Designing an antibody Fv against translation initiation factor IF-3 from Pseudomonadota

Target (residues cited without a prefix): MGDCNISTPDNKQNRKNQEIRVPRVRVIGSDGEMVGVLSRDEALAKAEEEGLDLVEIQPQADPPVCKIMDFGKFKFEQQKMANEAKKKTKQVE

Starting Fv (heavy chain H:, light chain L:, each numbered sequentially): VH: QVQLVQSGAEVKKPGASVKVSCKASGYTFTGLYISWVRQAPGQGLEWMGWIDPEDGQTNYAQKLQGRVTMTTDTSTSTAYMELRSLRSDDTAVYYCARLDFDIPFALDLWGRGTLVTVSS VL: DIQMTQSPSSVSASVGDRVTITCRASQGIDDELAWYQQKPGKAPKLLIYAASKLQSGVPSRFSGSGSGTDFTLTISSLQPEDFATYYCQQNLKSPVTFGGGTKVEIK

Computed backbone of the complex, before any changes:
């Protein structure tokens, strides 16, 4: 393998918005409610109405599960949790 | 081994609060929601709500809104459910269960339950 | 909210009998329905998801059918370990709701 510097972190699998290509998705609303199963276009429109993103959080589900959220904030929080976990593994054990 | 391990039984007086813990092991805790379901003696199952451990977002059953708080501690892979202002009709077994989107939308893994008894 | 109505509330049956349990949703839920088995003192156990798909490790005598509003769980030949209470659950929309349960008892 040896790829090195995979320096371009591919942002691990969370597709958003136009990157989501399936015709139907299950949607978790921005307030945590399960909205139901919507067409891709309906789900995108709903996210757009709120000024948010449609983010695919479970691509293997049938239909895939998406959540309406601020993607930039999501990625920031995901990185913060990874950093905190790294701190814990450095502590004595 | 994939499992959810819940805290032990509790006896409470009316007006008190209870906080039940649910420790996950054997899978990636932040990848799946945790639901809480309770069952009064001799009765059916009642959904209380769920939490997304990835970001802490919750959705609660309307009848419990204002009395229930669900949280997680991702560093210990533990979910918590706190129910406040307890009444005698809150006596129930409280279950945590995993919502697995991969086998869509079913609760595929359950804790053994925590009996909470509310009596004066 | 989507109400789930189960019938019958109980059934007395003998080993070897065919048992059919029904569940009705107050509005269409496509195939977003699961079935659970619960024995006394134990947590529920998932049997069927997506109305008809058998969870891993569940015996093939259990089957589910239906879509929309009307659903059925069938046990083709009842075994001693199948005496339990069975619940349906819709998982299309919040709040998640369960049926009232069907107790299968020894005749």
């Amino acid at each position: 393998m040896g790829d090195c510097n995979i320096s371009t972190p591919d942002n691990k699998q969370n597709r958003k918005n136009q990157e989501i290509r399936v015709p139907r998705v299950r949607v978790i609303g921005s307030d945590g409610e399960m909205v139901g199963v919507l067409s891709r276009d309906e789900a995108l429109a709903k996210a757009e109405e709120e000024g948010l993103d449609l983010v695919e959080i479970q691509p293997q589900a049938d239909p895939p599960v998406c959540k309406i959220m601020d993607f930039g904030k999501f990625k920031f929080e995901q990185q913060k949790m990874a950093n905190e976990a790294k701190k814990k593994t450095k502590q004595v054990e | 081994q994939v499992q959810l391990v819940q805290s032990g039984a509790e006896v409470k007086k009316p007006g008190a609060s209870v906080k039940v813990s649910c420790k996950a092991s054997g899978y990636t805790f932040t990848g799946l929601y945790i639901s809480w379901v309770r069952q009064a003696p001799g009765q059916g199952l009642e959904w209380m709500g769920w939490i997304d451990p990835e970001d802490g977002q919750t959705n609660y059953a309307q009848k419990l809104q204002g009395r229930v708080t669900m949280t997680t501690d991702t560093s210990t892979s533990t979910a918590y459910m706190e129910l406040r202002s307890l009444r005698s009709d809150d006596t129930a077994v409280y279950y945590c269960a995993r919502l697995d989107f991969d086998i869509p939308f079913a609760l595929d893994l359950w804790g053994r339950g925590t009996l909470v008894t509310v009596s004066s | 909210d989507i109400q789930m109505t189960q019938s019958p509330s109980s059934v007395s049956a003998s080993v070897g009998d065919r048992v059919t349990i029904t569940c009705r949703a107050s509005q269409g839920i496509d195939d977003e329905l699961a079935w659970y088995q619960q024995k006394p003192g134990k947590a529920p156990k998932l049997l069927i998801y997506a109305a008809s798909k058998l969870q891993s490790g569940v015996p093939s005598r259990f089957s589910g059918s239906g879509s929309g509003t009307d659903f059925t769980l069938t046990i083709s030949s009842l075994q001693p370990e199948d005496f339990a209470t069975y619940y349906c659950q819709q998982n299309l929309k919040s709040p998640v709701t369960f049926g009232g349960g069907t107790k299968v008892e020894i005749k």

Every structure and binding effect here is computed, not measured.

1. H:Trp50 in CDR-H2 hydrogen-bonds to the Gly32 backbone and rests against Met34, while H:Glu54 hydrogen-bonds to helical Gln78. Is H:W50S with H:E54L predicted to strengthen or weaken binding? To weaken it greatly. The mutant has no reliable docking position. Serine probably cannot fill the indole's space, and leucine's side chain cannot hydrogen-bond, but either loss could be responsible.

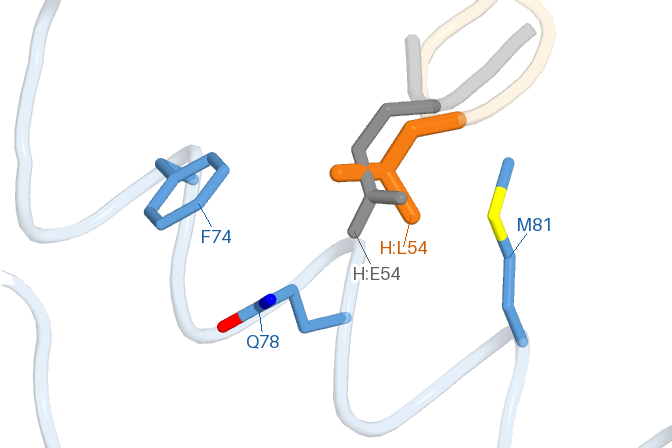
H:E54L beside Phe74, Gln78 and Met81, with the old side chain gray, the new one orange and target residues blue. Only one of the repeated predictions is pictured each time, with dashes for its possible hydrogen bonds; a bond that most other predictions lack is treated as absent in the text.

2. H:Asp52 forms a salt bridge with Lys67, and H:Phe105 in CDR-H3 lies against Arg26 and Val65. Does H:D52E with H:F105D leave binding intact? No, predicted binding is impaired, and the placement becomes uncertain. The longer glutamate may misalign the bridge, or aspartate may be too small and polar to replace the ring.

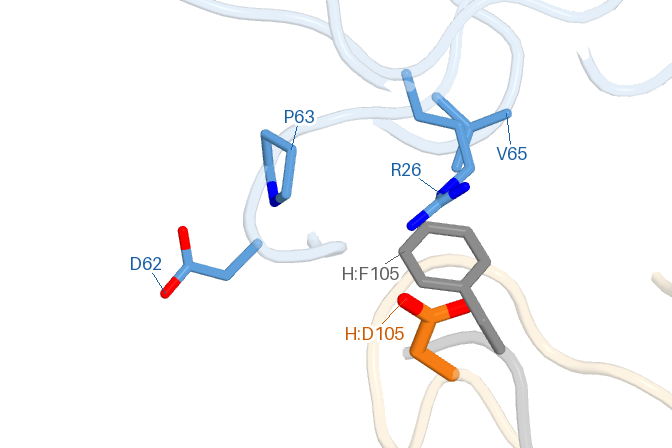
H:F105D overlaid on the earlier pose, near Arg26, Pro63 and Val65.

3. H:Tyr33 in CDR-H1 grazes Ile28 and Lys67. L:Leu92 in CDR-L3 contacts Gly36 and Val37, and its backbone hydrogen-bonds to Arg26. Is H:Y33F with L:L92K an upgrade over the best design so far? No, it is a predicted downgrade, with no dependable pose. Lysine brings positive charge near Arg26, a plausible cost, though the missing tyrosine hydroxyl may also matter.

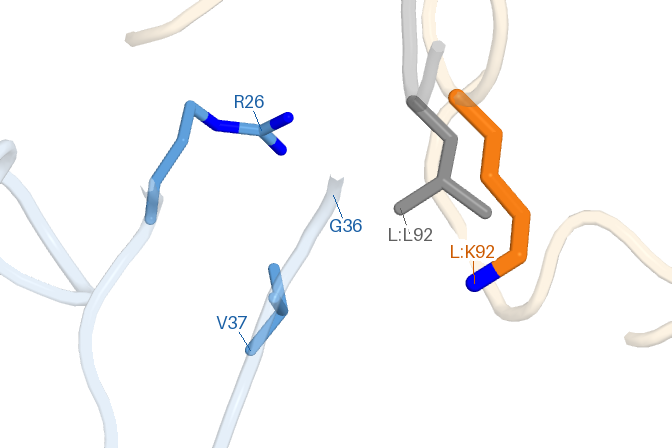
L:L92K overlaid on the earlier pose, near Arg26, Gly36 and Val37.

4. H:Phe105 meets Arg26 and Val65, while L:Ser94 touches Glu33 and hydrogen-bonds to the Met34 backbone. How does H:F105M with L:S94G affect affinity? Predicted affinity decreases, and the binding geometry is unresolved. Methionine lacks a flat ring and glycine has no hydroxyl, so both mutations could loosen the fit.

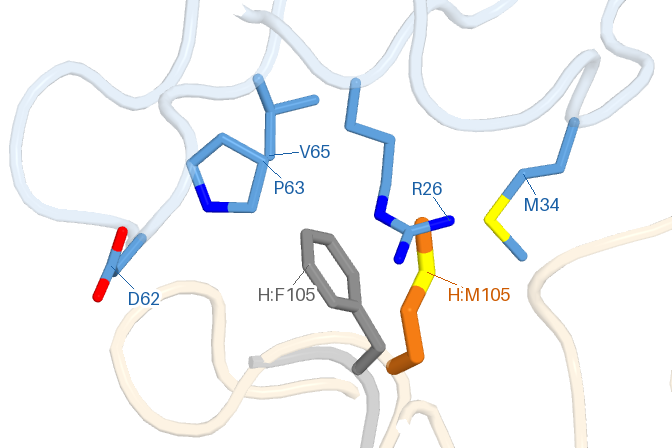
H:F105M overlaid on the earlier pose, near Arg26, Met34 and Val65.

5. L:Ser94 sits beside Glu33 and holds the Met34 backbone through both its main chain and its hydroxyl. Is L:S94T predicted to strengthen or weaken binding? To strengthen it, making this the best design so far. Threonine preserves the hydrogen bonding and now nestles against Met34. Its methyl group probably adds nonpolar contact while the hydroxyl stays in place.

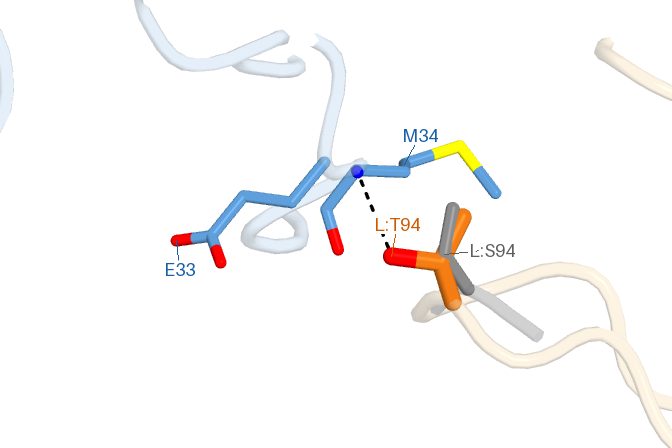
L:S94T beside Glu33 and Met34.

6. H:Thr30 makes no lasting target contact, whereas H:Phe101 in CDR-H3 leans on Ile57 and Gln58. Does H:T30A with H:F101E leave binding intact? No, modelled binding suffers. H:Ala30 is also out of contact, and H:Glu101 only skims Gln58, Gln60 and Ala61, although H:Pro104 gains contact with Ala61 and Val65. Putting charge on a partly nonpolar patch is the likelier cause.

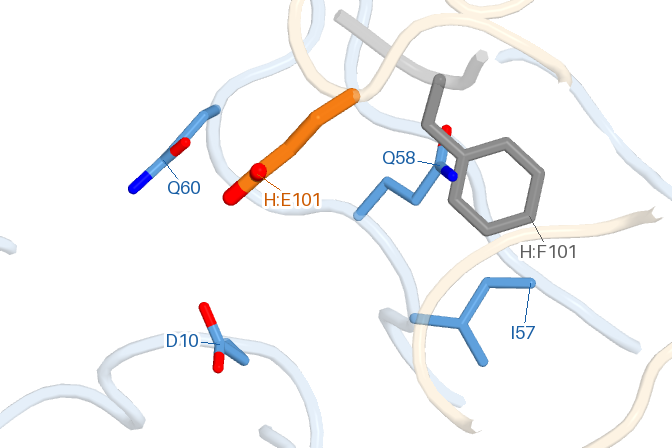
H:F101E near Ile57, Gln58 and Gln60.

7. H:Trp50 engages Gly32 and Met34, and H:Asp102 brushes Gln58 and Gln60. Is H:W50L with H:D102S an upgrade? No, it is a large predicted downgrade, without a trustworthy pose. Both mutants lacking this tryptophan fare very poorly, suggesting that its breadth and hydrogen-bond donor matter, though neither tests it alone.

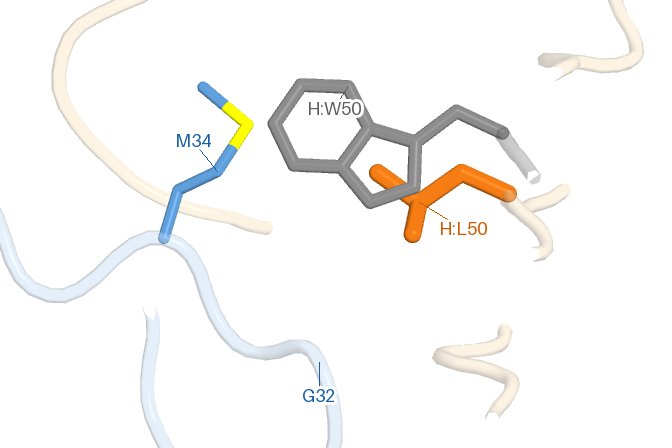
H:W50L beside Gly32 and Met34.

8. H:Asp52 and H:Asp55 in CDR-H2 both form salt bridges with Lys67. What does H:D52S with H:D55N do to affinity? Computed affinity falls. Both neutral replacements make only faint contact with the lysine, and added contact between H:Asn59 and Glu33 does not compensate. Lys67 appears to prefer charged partners to merely polar ones.

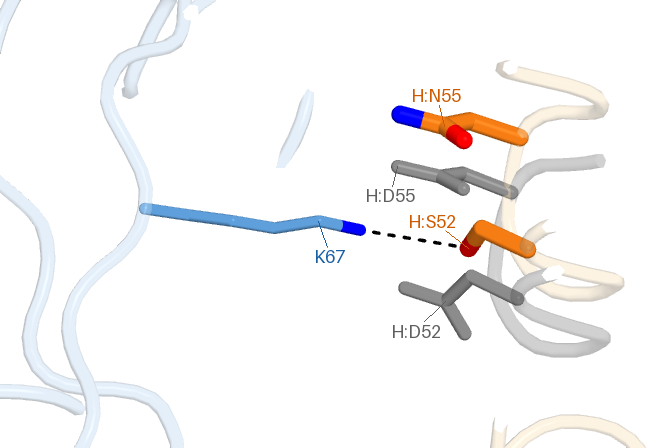
H:D52S and H:D55N around Lys67.

9. In the best design so far, H:Phe105 sits among Arg26, Ile28, Met34 and Val65. Is H:F105Y predicted to strengthen or weaken binding? To weaken it sharply, leaving no credible pose. The only addition is a hydroxyl, which may be crowded or buried without a partner. Alongside the aspartate and methionine mutants, this suggests a snug site suited to a nonpolar ring.

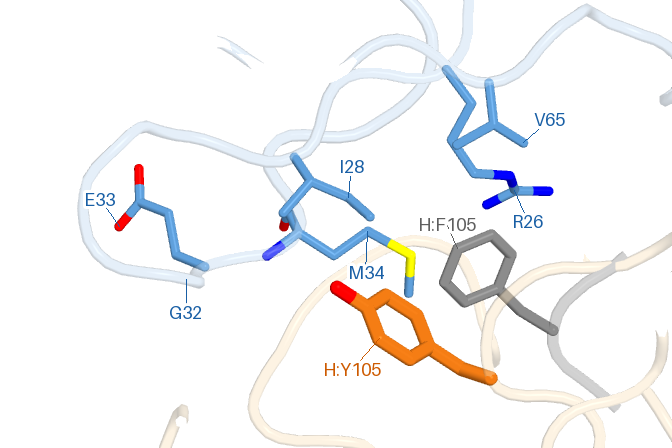
H:F105Y overlaid on the earlier pose, near Arg26, Ile28, Met34 and Val65.

10. H:Gly31 in CDR-H1 lightly touches Gln58, and H:Phe101 contacts Ile57 and Gln58. Does H:G31S with H:F101Y leave binding intact? No, predicted binding is severely impaired, and the docking is uncertain. Each mutation adds bulk and a hydroxyl near Gln58, where there may be little room.

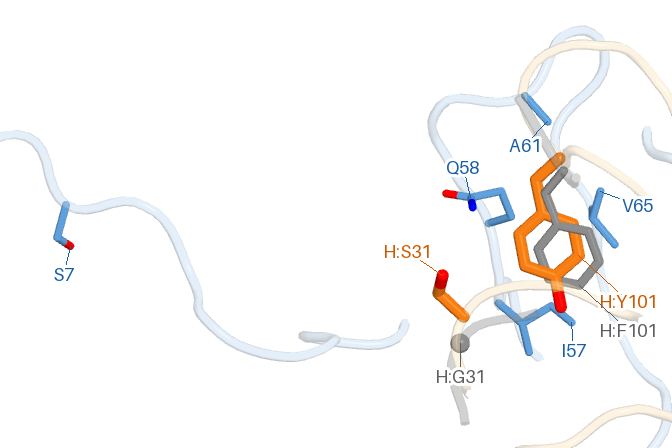
H:F101Y and H:G31S near Ile57, Gln58, Ala61 and Val65.

11. H:Phe101 covers Ile57 and Gln58, while H:Asp102 just reaches Gln58 and Gln60. Is H:F101L with H:D102G an upgrade? Yes, it is a predicted upgrade, and both mutations are kept. H:Leu101 retains Gln58, H:Gly102 grazes Gln58 and Ala61, and H:Phe105 loses Ile28. These contacts do not explain the gain. A smaller nonpolar side chain, one less charge or a more flexible loop might help.

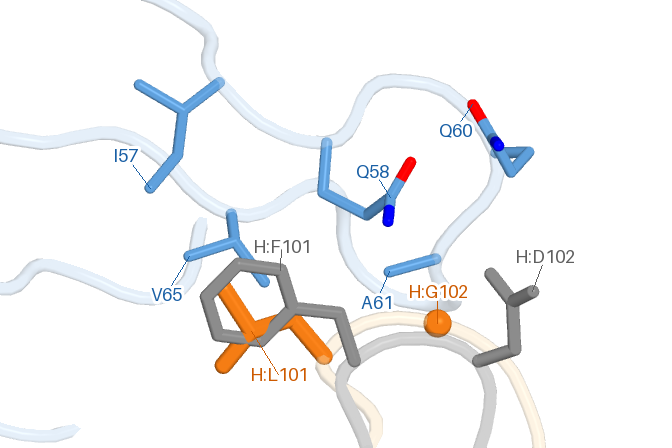
H:F101L and H:D102G near Ile57, Gln58, Gln60 and Ala61.

12. H:Glu54 lies against Phe74 and hydrogen-bonds to Gln78, and the L:Asn91 backbone hydrogen-bonds to Arg26. How does H:E54P with L:N91T affect affinity? Expected affinity decreases. H:Pro54 only brushes Met81, and L:Thr91 skims Arg26 and Met34. H:Tyr33 and H:Gln57 gain hydrogen bonds to Lys67 and the Gly29 backbone respectively, but these apparently cannot offset the lost contacts.

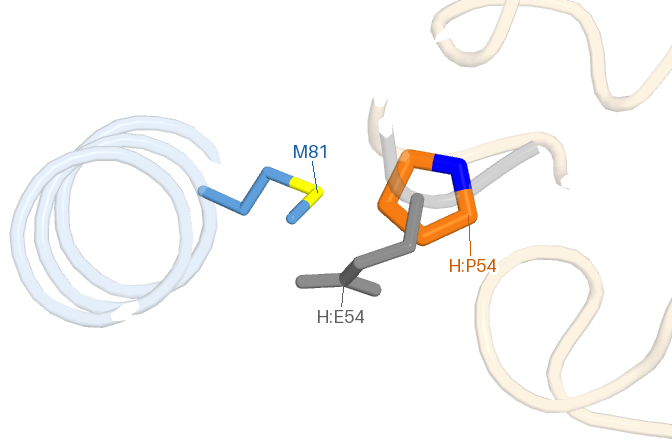
H:E54P near Met81, with the old binder overlaid on the new pose.

13. H:Gln57 hydrogen-bonds to Lys67 and the Ser30 backbone and touches Asp31 and Gly32. L:Val96 has no persistent target contact. Is H:Q57T with L:V96L predicted to strengthen or weaken binding? To strengthen it, so both are carried forward. H:Thr57 keeps only the Lys67 bond, L:Leu96 just reaches Met34, and Glu33 now meets H:Asn59 instead of L:Thr94. Threonine's lower flexibility or leucine's longer reach could help, but the contacts do not settle it.

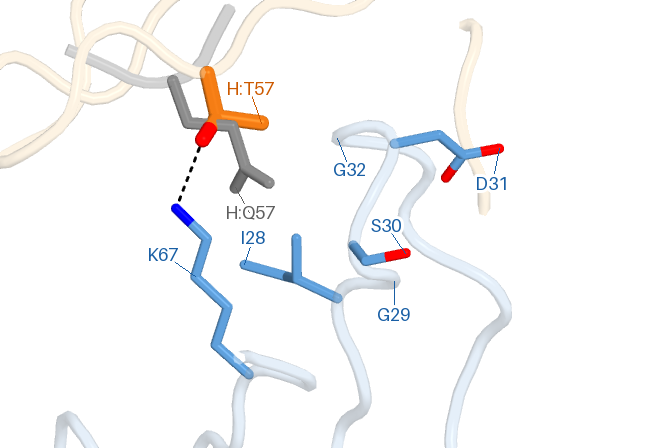
H:Q57T near Ser30, Asp31, Gly32 and Lys67.

14. L:Thr94 fits against Met34 and hydrogen-bonds to its backbone. Does L:T94D leave binding intact? No, predicted binding drops steeply, and no convincing pose emerges. Aspartate brings negative charge near Glu33 and, like glycine, lacks the hydroxyl donor that serine and threonine share, which probably explains the loss.

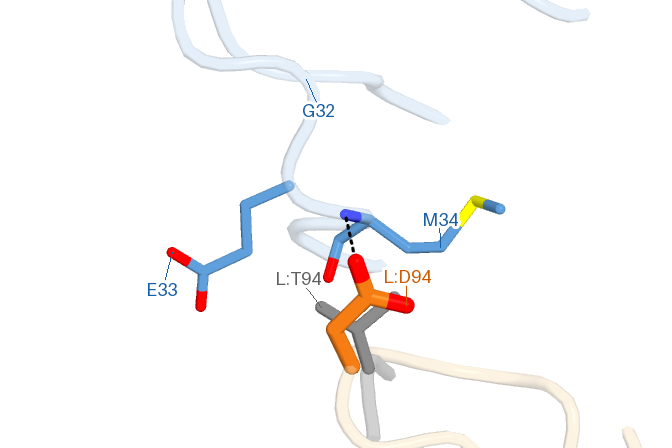
L:T94D near Gly32, Glu33 and Met34.

15. H:Asp52 pairs with the charge of Lys67. Is H:D52I an upgrade? No, it is a predicted downgrade. Isoleucine still contacts the lysine but cannot form a salt bridge. H:Phe105 regains Ile28, while H:Asn59 loses Glu33. Together with the serine and glutamate mutants, this suggests that both aspartate's charge and its short reach suit the site.

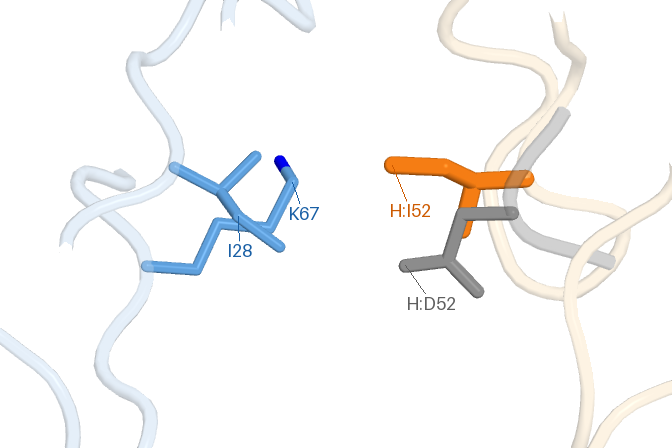
H:D52I beside Ile28 and Lys67.

16. H:Tyr33 now rests on Ile28, and H:Asn59 on Gly32 and Glu33. What does H:Y33T with H:N59L do to affinity? Predicted affinity falls greatly, and the Fv docks differently. H:Thr33 has no stable contact, and H:Leu59 lands on Gly72 and Lys73. Losing the ring over Ile28, or placing leucine against a polar loop, may undermine the original arrangement.

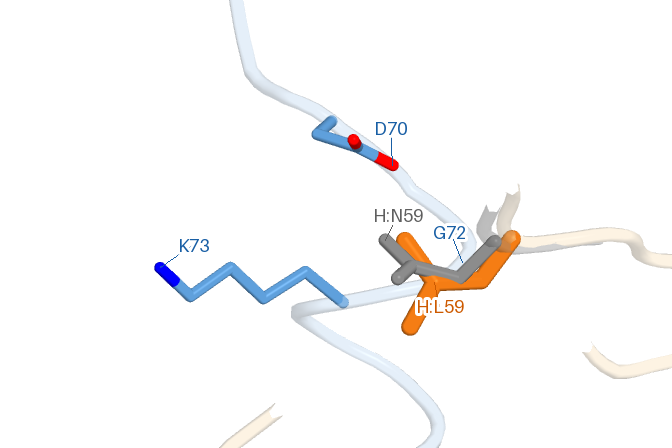
H:N59L near Asp70, Gly72 and Lys73, with the old binder overlaid on the new pose.

The best design overall is mutant 13, which carries L:S94T, H:F101L, H:D102G, H:Q57T and L:V96L. It is predicted to bind far better than the starting Fv, with a confidently modelled interface.

Final sequence: VH: QVQLVQSGAEVKKPGASVKVSCKASGYTFTGLYISWVRQAPGQGLEWMGWIDPEDGTTNYAQKLQGRVTMTTDTSTSTAYMELRSLRSDDTAVYYCARLDLGIPFALDLWGRGTLVTVSS VL: DIQMTQSPSSVSASVGDRVTITCRASQGIDDELAWYQQKPGKAPKLLIYAASKLQSGVPSRFSGSGSGTDFTLTISSLQPEDFATYYCQQNLKTPLTFGGGTKVEIK

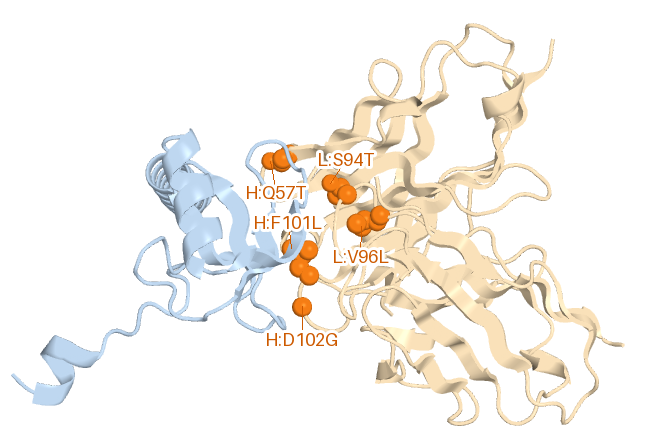
The final complex, with the target pale blue, the binder pale orange and side chains that differ from the start as orange spheres.

The predictions favor a binder that grips the loop around Met34 and supplies acidic partners for Lys67 and Arg26. The loop suits a broad hydrogen-bond donor at H:Trp50, a small neutral hydroxyl-bearing residue at L:Thr94 and, more tentatively, a polar H:Asn59. Lys67 takes short carboxylates at H:Asp52 and H:Asp55, plus a hydrogen bond from H:Thr57. Arg26 pairs with L:Glu32 and the L:Asn91 backbone.

Nonpolar contact completes the fit: H:Phe105 against Arg26 and Met34, H:Tyr33 on Ile28, L:Leu92 on Gly36 and Val37, and a compact H:Leu101 at Gln58.

The clearest things to avoid are a hydroxyl on H:Phe105, an acid in place of L:Thr94 and loss of the charge on H:Asp52. Paired mutations also argue, less firmly, against shrinking H:Trp50 or putting charged or polar groups in place of H:Leu101 and L:Leu92.